Interviewer: The target is a 23S rRNA-associated protein from Rhodanobacteraceae.

Target sequence: MALKPGHYRLLVWQEAMRLVRQVYLVTDGMPGKERYGLQSQIRRAVTSIPSNIAEGAARGSKAEYMRFLQIARGSLMELDTQLLLGQDLGYLGYDDGLRSAMESVLVKLNGLISSKQTGGKRA

Starting binder: MSKSLFDESNPYVKEWFKYLAKAQVLNHKIRKSGKPPTPEQQKRWNYLNDKMNEAIAKKKEQDKKELQ

The predicted pose of the binder on its target:
């Protein structure tokens, strides 16, 4: 049975899920020799982003929420590096839409992480 | 949203989401452990990813036919 947790309404989670779709489409064109190498690494990095947002939102404390958001941000940085490597190796083209989507998620994660003392906690 | 790369009502997109959900659960377990995936977990990840690739390929073939 699928639960309907509150994170489904979080914009950052929704954008992270959309990012997963974009990355899967973009990496589908990578050579078969990378299916279990770089492609797999990219796809594991991007799928962890919404998972950690959801995990943080499910926790009962602000500190745990922030910790999981930091983990999600780390996965986003890992993804960025791996996508740049894929571009350098000639496997991936530059994609403005994907870059903009990644920046939007990063901005939202940074905003939530830096929100320590405000009444702006939303999860 | 209206410009999503996947139509969520499409059967191949639904298939992709089905395996994505399983892959997310597995990936979460792997990362929570703090260790590299076991050989069985790696095999499971490869299987799930292969199923997602198959769904993408079916969607791409469908899209190619619609352009012709």
């Amino acid at each position: 049975m699928a639960l309907k947790p509150g994170h489904y309404r979080l914009l950052v989670w929704q954008e992270a899920m959309r990012l997963v779709r974009q990355v899967y489409l973009v990496t589908d064109g990578m050579p078969g020799k990378e299916r279990y190498g770089l492609q797999s690494q990219i796809r594991r990095a991007v799928t962890s982003i919404p998972s950690n947002i959801a995990e943080g939102a499910a926790r009962g404390s602000k500190a745990e929420y922030m910790r999981f958001l930091q983990i999600a941000r780390g996965s986003l940085m890992e993804l960025d590096t791996q996508l740049l490597l894929g571009q350098d190796l000639g496997y991936l083209g530059y994609d403005d839409g994907l870059r903009s989507a990644m920046e939007s998620v990063l901005v939202k994660l940074n905003g939530l992480i830096s929100s320590k003392q405000t009444g702006g906690k939303r999860a | 949203m209206s410009k999503s790369l996947f139509d969520e009502s499409n059967p191949y997109v639904k298939e992709w989401f089905k395996y994505l959900a399983k892959a997310q659960v597995l990936n979460h377990k792997i990362r929570k452990s703090g260790k590299p995936p076991t050989p069985e977990q790696q095999k499971r990840w490869n299987y799930l990813n292969d199923k997602m690739n198959e769904a993408i390929a079916k969607k791409k073939e469908q899209d190619k036919k619609e352009l012709q």

Designer: None of these binders has been made or tested, so every structure and outcome is a prediction.

Interviewer: Does P37L make the binder stickier to the target?

Designer: No, it is predicted to be less sticky. The binder's loop proline only grazes target R44, and with leucine there the binder has no reliable placement. Proline restricts the backbone, so its value may lie in shaping the loop.

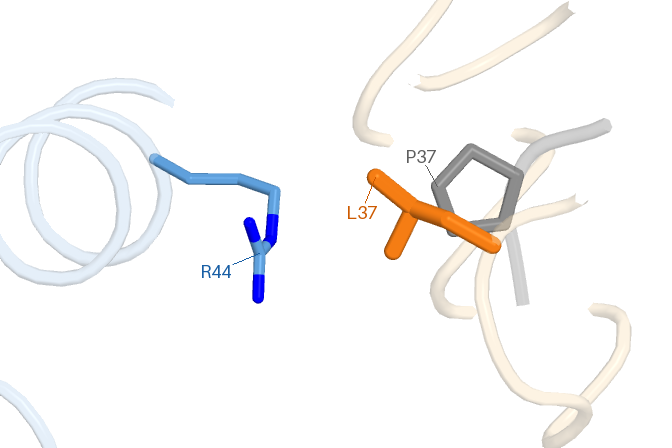
P37L near target R44, with the old side chain in gray, the new one in orange and target residues in blue. Each close-up shows one of several predicted models, with close polar atoms joined by dashes; only those that persist from model to model count as bonds in the text.

Interviewer: Does W16L+N49E impair binding?

Designer: Yes, predicted binding is impaired, and the pose becomes uncertain. W16, in the binder's first helix, lies against target V20, R21 and Y24, while N49, in the second, hydrogen-bonds to target Y24 and R43. Leucine offers less surface and glutamate adds charge, but I can't separate their effects.

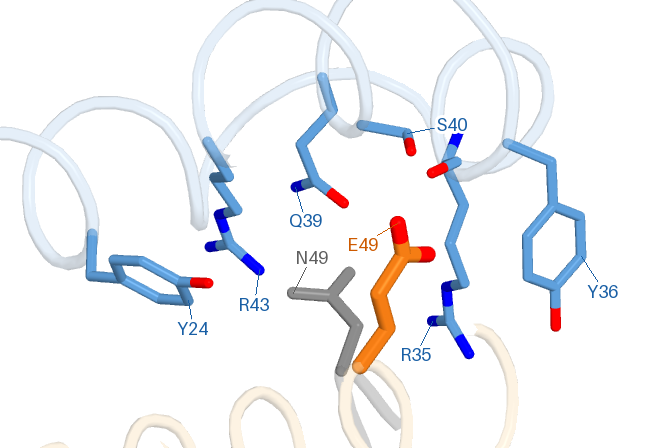
N49E, laid onto the earlier design's pose, with target Y24, R35, Y36 and R43.

Interviewer: Is N53D an improvement over the incumbent?

Designer: Yes, a large predicted improvement, and it becomes the incumbent. In the second helix, a hydrogen bond to target R43 turns into a salt bridge. Aspartate keeps asparagine's shape while complementing arginine's charge, which apparently outweighs having target D28 nearby and losing the hydrogen bond from binder D50 to target Y36.

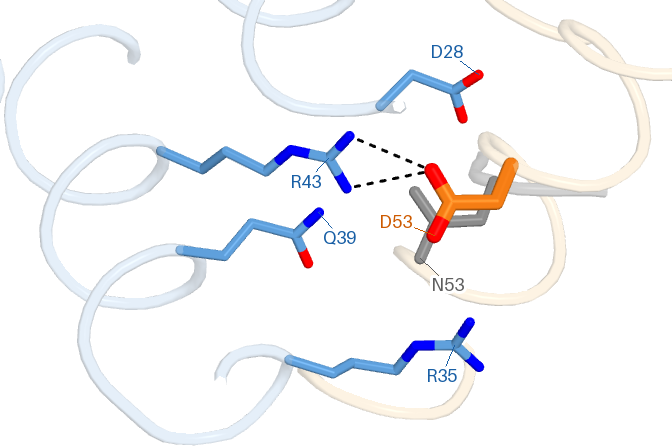
N53D with target D28, R35, Q39 and R43.

Interviewer: Would S2N+N49Q bind more weakly than the incumbent, or more strongly?

Designer: More strongly, by prediction, so both substitutions carry forward. Near the binder's N-terminus, N2 rests against target L25, which serine hardly reached. The longer Q49 gives up the hydrogen bond to target R43 but keeps the one to Y24 and also lies against that tyrosine. Either closer fit could account for the gain.

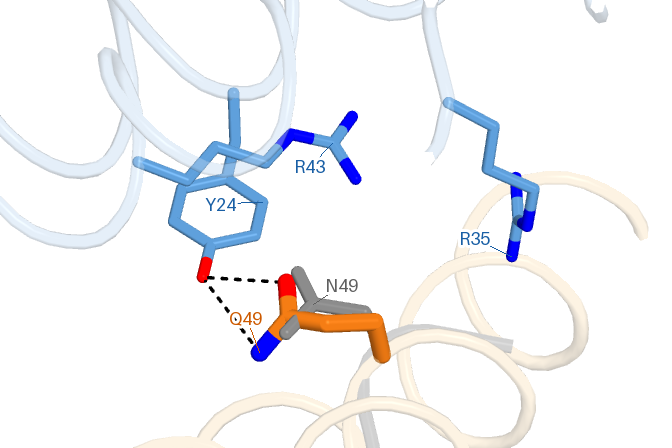
N49Q with target Y24, R35 and R43.

Interviewer: How does L5W+Q24N look for binding?

Designer: Very poor: predicted binding deteriorates sharply. In the binder's N-terminal loop, L5 contacts target R21 and L25, whereas tryptophan keeps only L25. In the first helix, Q24 skims target M17, T47, P50 and S51, and the shorter asparagine settles against S51. Binder R31 also loses a hydrogen bond to target S75. Either substitution may be responsible.

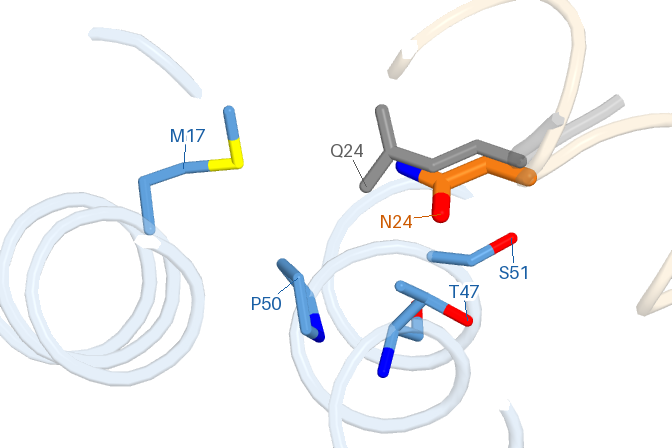
Q24N with target M17, T47, P50 and S51.

Interviewer: Does Q49R+K60R make the binder stickier?

Designer: No, far less sticky in the model, with no dependable pose. The mutant alters both the glutamine at target Y24 and the second-helix lysine paired with target D28. K60R preserves charge, while Q49R introduces a positive charge near target R35 and R43. Repulsion there is plausible but unproven.

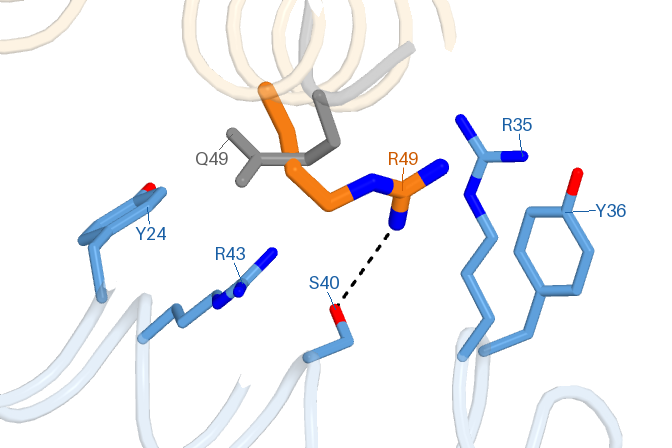
Q49R with target Y24, R35, Y36, S40 and R43.

Interviewer: Does A21E+N46D impair binding?

Designer: No, it improves predicted binding and becomes the incumbent. Binder position 21, in the first helix, makes no lasting target contact before or after, and position 46, in the second, stays against target Y36. Elsewhere, binder L5 gains a backbone hydrogen bond to target R21, and binder I56 meets target Y24. Extra negative charge may suit this arginine-rich surface, but the substituted residues' contacts don't explain the gain.

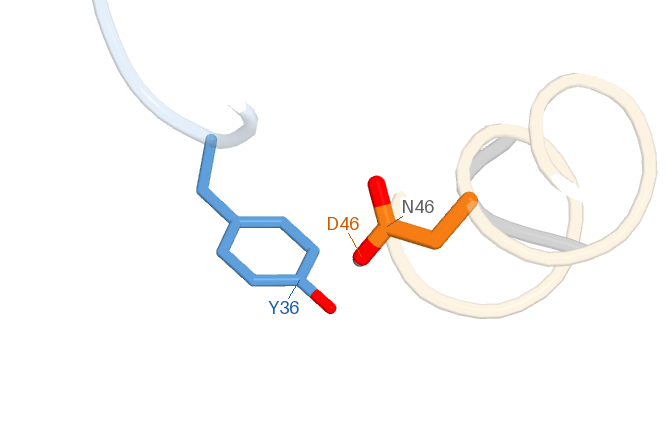
N46D beside target Y36.

Interviewer: Is W16Y+W45E an improvement over the incumbent?

Designer: No, it is predicted to be a big step backward, and the placement is unreliable. Both tryptophans go: W16 against target V20, R21 and Y24, and second-helix W45, which hydrogen-bonds to target S40 and lies along R43 and R44. Broad rings suit the flat faces of arginines, and I suspect the smaller replacements sacrifice too much surface.

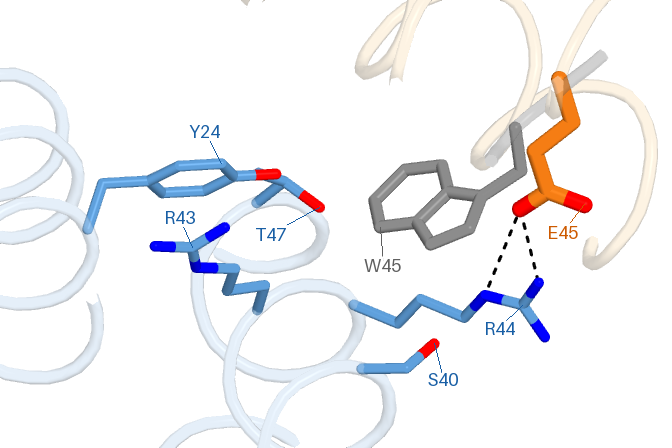
W45E with target Y24, S40, R43, R44 and T47.

Interviewer: Would L5W alone bind more weakly or more strongly?

Designer: More weakly, the model suggests. Tryptophan retains target L25 but loses both the packing and the backbone hydrogen bond with R21. Binder F6 leaves target R18 and Q22, and binder F17 shifts from target M17 to R21. The bulkier ring seems to unsettle its neighbours.

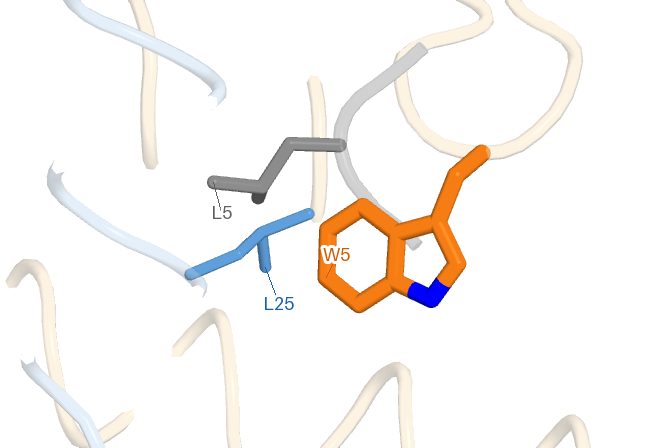
L5W beside target L25, with the old binder laid onto the new pose.

Interviewer: How does K32R+K60W look?

Designer: Very poor, with a steep fall in predicted binding. At binder position 32, in the first helix, arginine keeps lysine's salt bridge to target E55 but sits near the like charges of both R59 and R67, where lysine faced only R59. Binder W60 forfeits the salt bridge to target D28 and finds no stable partner. Both changes could hurt.

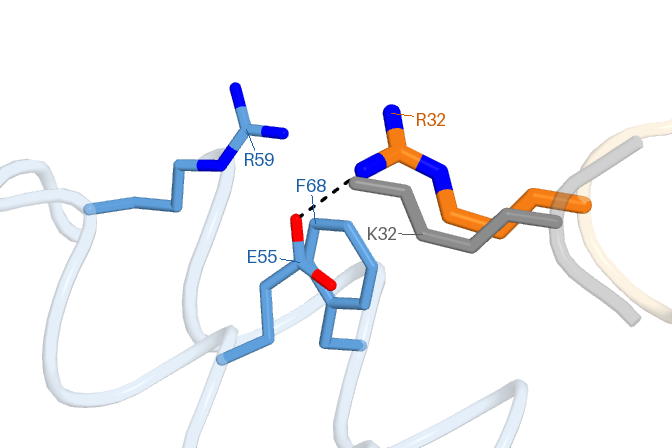
K32R with target E55, R59 and F68.

Interviewer: Does L5W+F17S make the binder stickier?

Designer: Yes, it is predicted to be stickier, and both substitutions join the incumbent. W5 again holds only target L25. In the first helix, F17's contact with target M17 gives way to a serine hydrogen bond with R21. Binder M1 now reaches target R21 and L25, and binder W16 reaches L25. Since L5W alone lost against the same incumbent, F17S makes the difference here, perhaps by leaving room to repack.

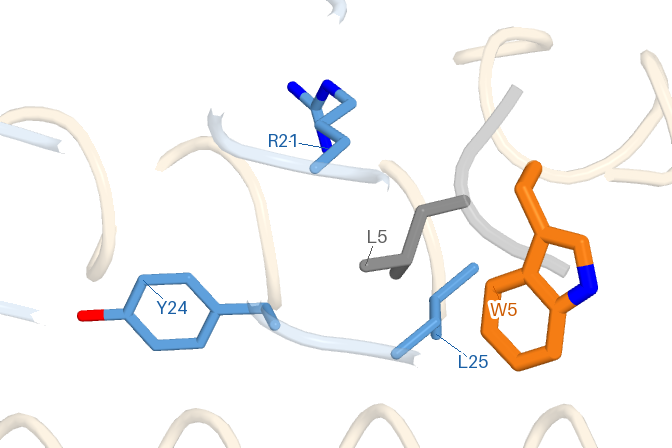
L5W with target R21, Y24 and L25.

Interviewer: Does H28L+Q49E impair binding?

Designer: Yes, the prediction is that it does. Binder H28, in the first helix, hydrogen-bonds to target E55 and touches S51 and N52; leucine keeps only S51. Binder E49 retains glutamine's contacts with target Y24 and adds a salt bridge to R43, but binder W45 loses its hold on that arginine. A new salt bridge evidently doesn't guarantee a net gain.

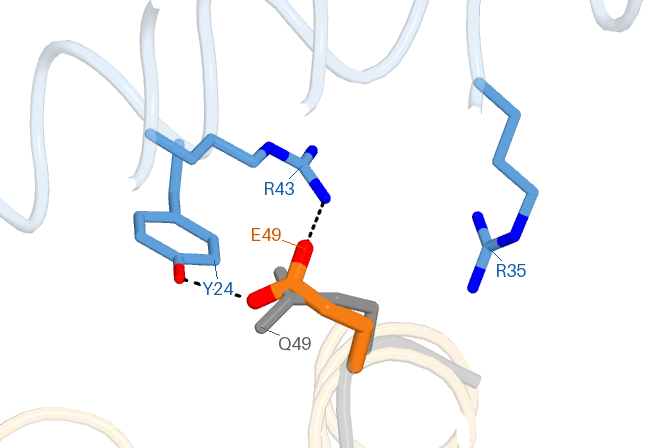
Q49E with target Y24, R35 and R43.

Interviewer: Is L20V+W45Y an improvement over the incumbent?

Designer: No, a major step backward in predicted binding, without a trustworthy pose. The first-helix leucine covers target V20, R21 and Y24, and valine is shorter and less suited to helices. Tyrosine is aromatic but may not reproduce W45's fit against target S40, R43 and R44. The blame can't be divided.

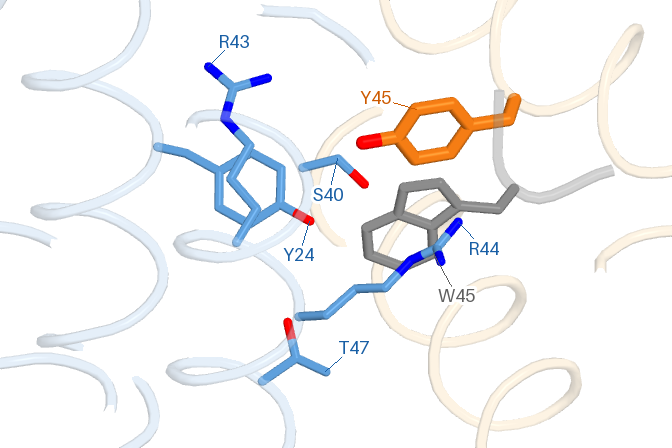
W45Y with target Y24, S40, R43, R44 and T47.

Interviewer: Would W5E+K60E bind more weakly or more strongly?

Designer: Much more weakly, in the prediction. Binder E5 trades contact with target L25 for a salt bridge to R18. Binder E60 touches target L25 but, with its charge reversed, cannot pair with D28. Binder M1 and W16 lose contacts too. Added negative charge apparently helps only in suitable places.

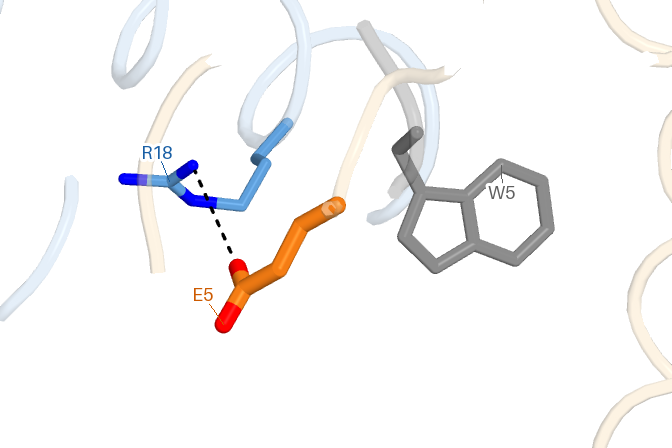
W5E near target R18, with the old binder laid onto the new pose.

Interviewer: How does W5N+D46F look?

Designer: Poor; computed binding deteriorates. Binder F46 keeps target Y36, adds R35 and S40, and makes a backbone hydrogen bond with R35. However, binder N5 no longer holds target L25, and binder M1, F6 and W16 each shed a contact. Those losses may outweigh anything the phenylalanine offers.

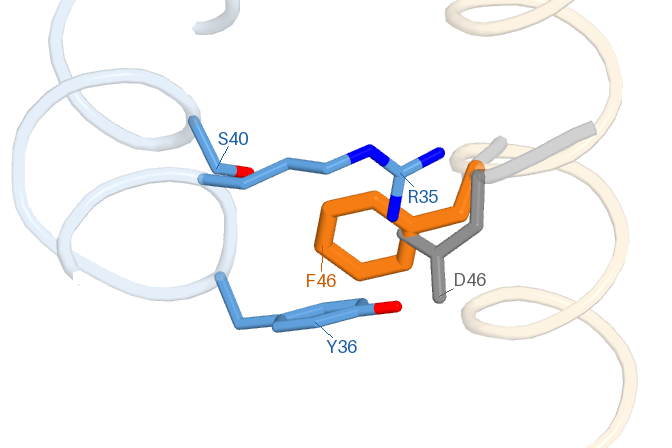
D46F with target R35, Y36 and S40.

Interviewer: Does W5M make the binder stickier?

Designer: No, it is modelled as less sticky. Methionine still touches target L25, and binder F6 joins it there. But binder M1 loses target R21, F6 loses target R18, and W16 loses target L25. With serine at binder position 17, the large ring at 5 seems to organize the surrounding side chains.

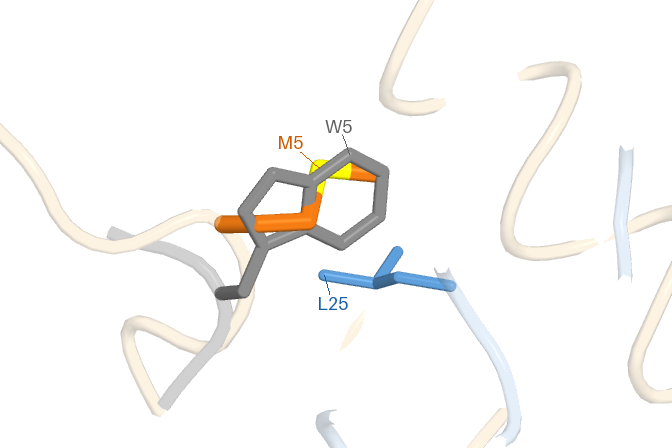
W5M beside target L25.

Interviewer: Does L20F+D46E impair binding?

Designer: Yes, binding is expected to suffer. Binder F20 keeps target V20 and Y24 and gains M17 and T47, but loses R21. Binder E46 touches target Y36 as aspartate did. Binder N27 switches its hydrogen bond from target T47 to S48, so the ring may nudge the first helix, though the glutamate could also contribute.

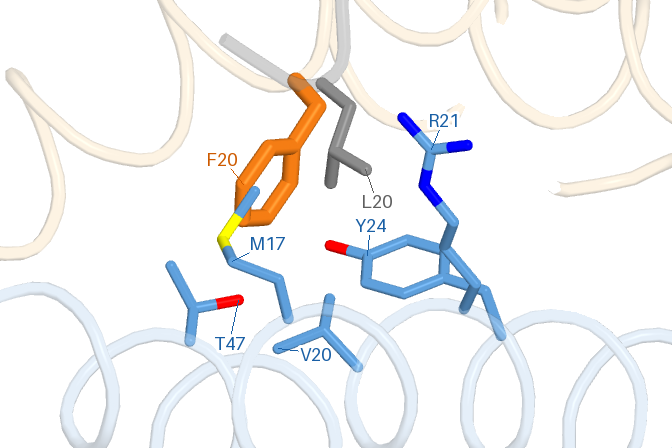
L20F with target M17, V20, R21, Y24 and T47.

Interviewer: Is P37V+W45Q an improvement over the incumbent?

Designer: No, it is a large predicted setback, and no convincing pose emerges. Valine removes the loop proline near target R44, while glutamine can hydrogen-bond but lacks the ring that spans target R43 and R44. This echoes earlier losses at both positions, though W45 is never changed alone.

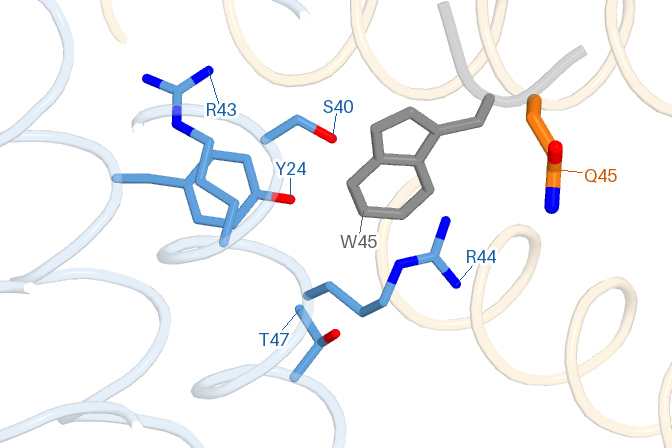
W45Q with target Y24, S40, R43, R44 and T47.

Interviewer: Would F6N+I56L bind more weakly or more strongly?

Designer: More weakly, most likely, going by the model. In the N-terminal loop, F6 lies against target R18 and R21, whereas asparagine only brushes R21. In the second helix, L56 keeps isoleucine's contact with target L25 and adds D28. Binder E8 loses its salt bridge to target R21, and binder M1 slips off R21 and Q22, so a loosened loop may be the cost.

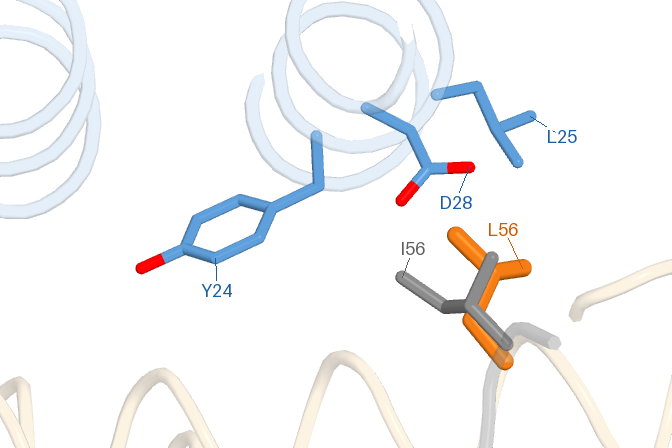
I56L with target Y24, L25 and D28.

Interviewer: Which design comes out best overall?

Designer: The one carrying S2N+L5W+F17S+A21E+N46D+N49Q+N53D. It is predicted to bind far better than the starting binder, and its modelled interface is confident.

Final binder: MNKSWFDESNPYVKEWSKYLEKAQVLNHKIRKSGKPPTPEQQKRWDYLQDKMDEAIAKKKEQDKKELQ

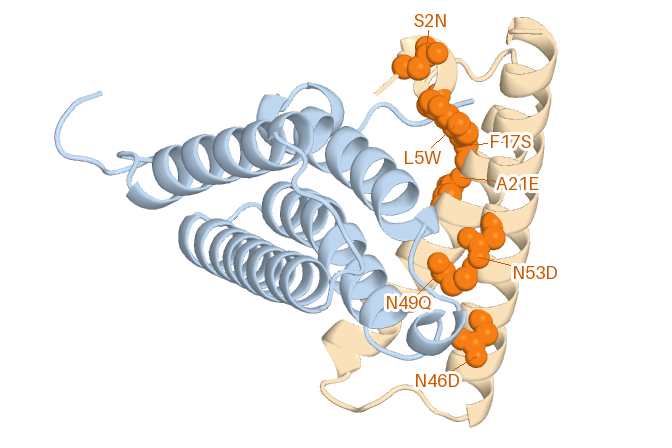
The whole final complex, with the target in pale blue, the binder in pale orange and the side chains that differ from the start as orange spheres.

Interviewer: What does this target want from a binder?

Designer: The predictions favor covering target R21, Y24 and L25 with large nonpolar side chains, supplied by binder M1, W5, F6, W16 and L20. Polar partners complete that patch: binder E8 and S17 for target R21, and binder Q49 for target Y24. Tryptophan at 5 is favored only in the company of serine at 17.

The clearest gain is aspartate at binder position 53, which ends up pairing with target R35 and R43. The predictions also favor keeping binder W45 across target R43 and R44, K60 opposite target D28, and H28 and K32 at target E55, although that evidence comes from paired substitutions.

They argue against replacing the binder's P37, shrinking its interface aromatics, resizing L20, or adding positive charge near the target's arginines. Above all, they favor new contacts that leave the neighbouring ones intact.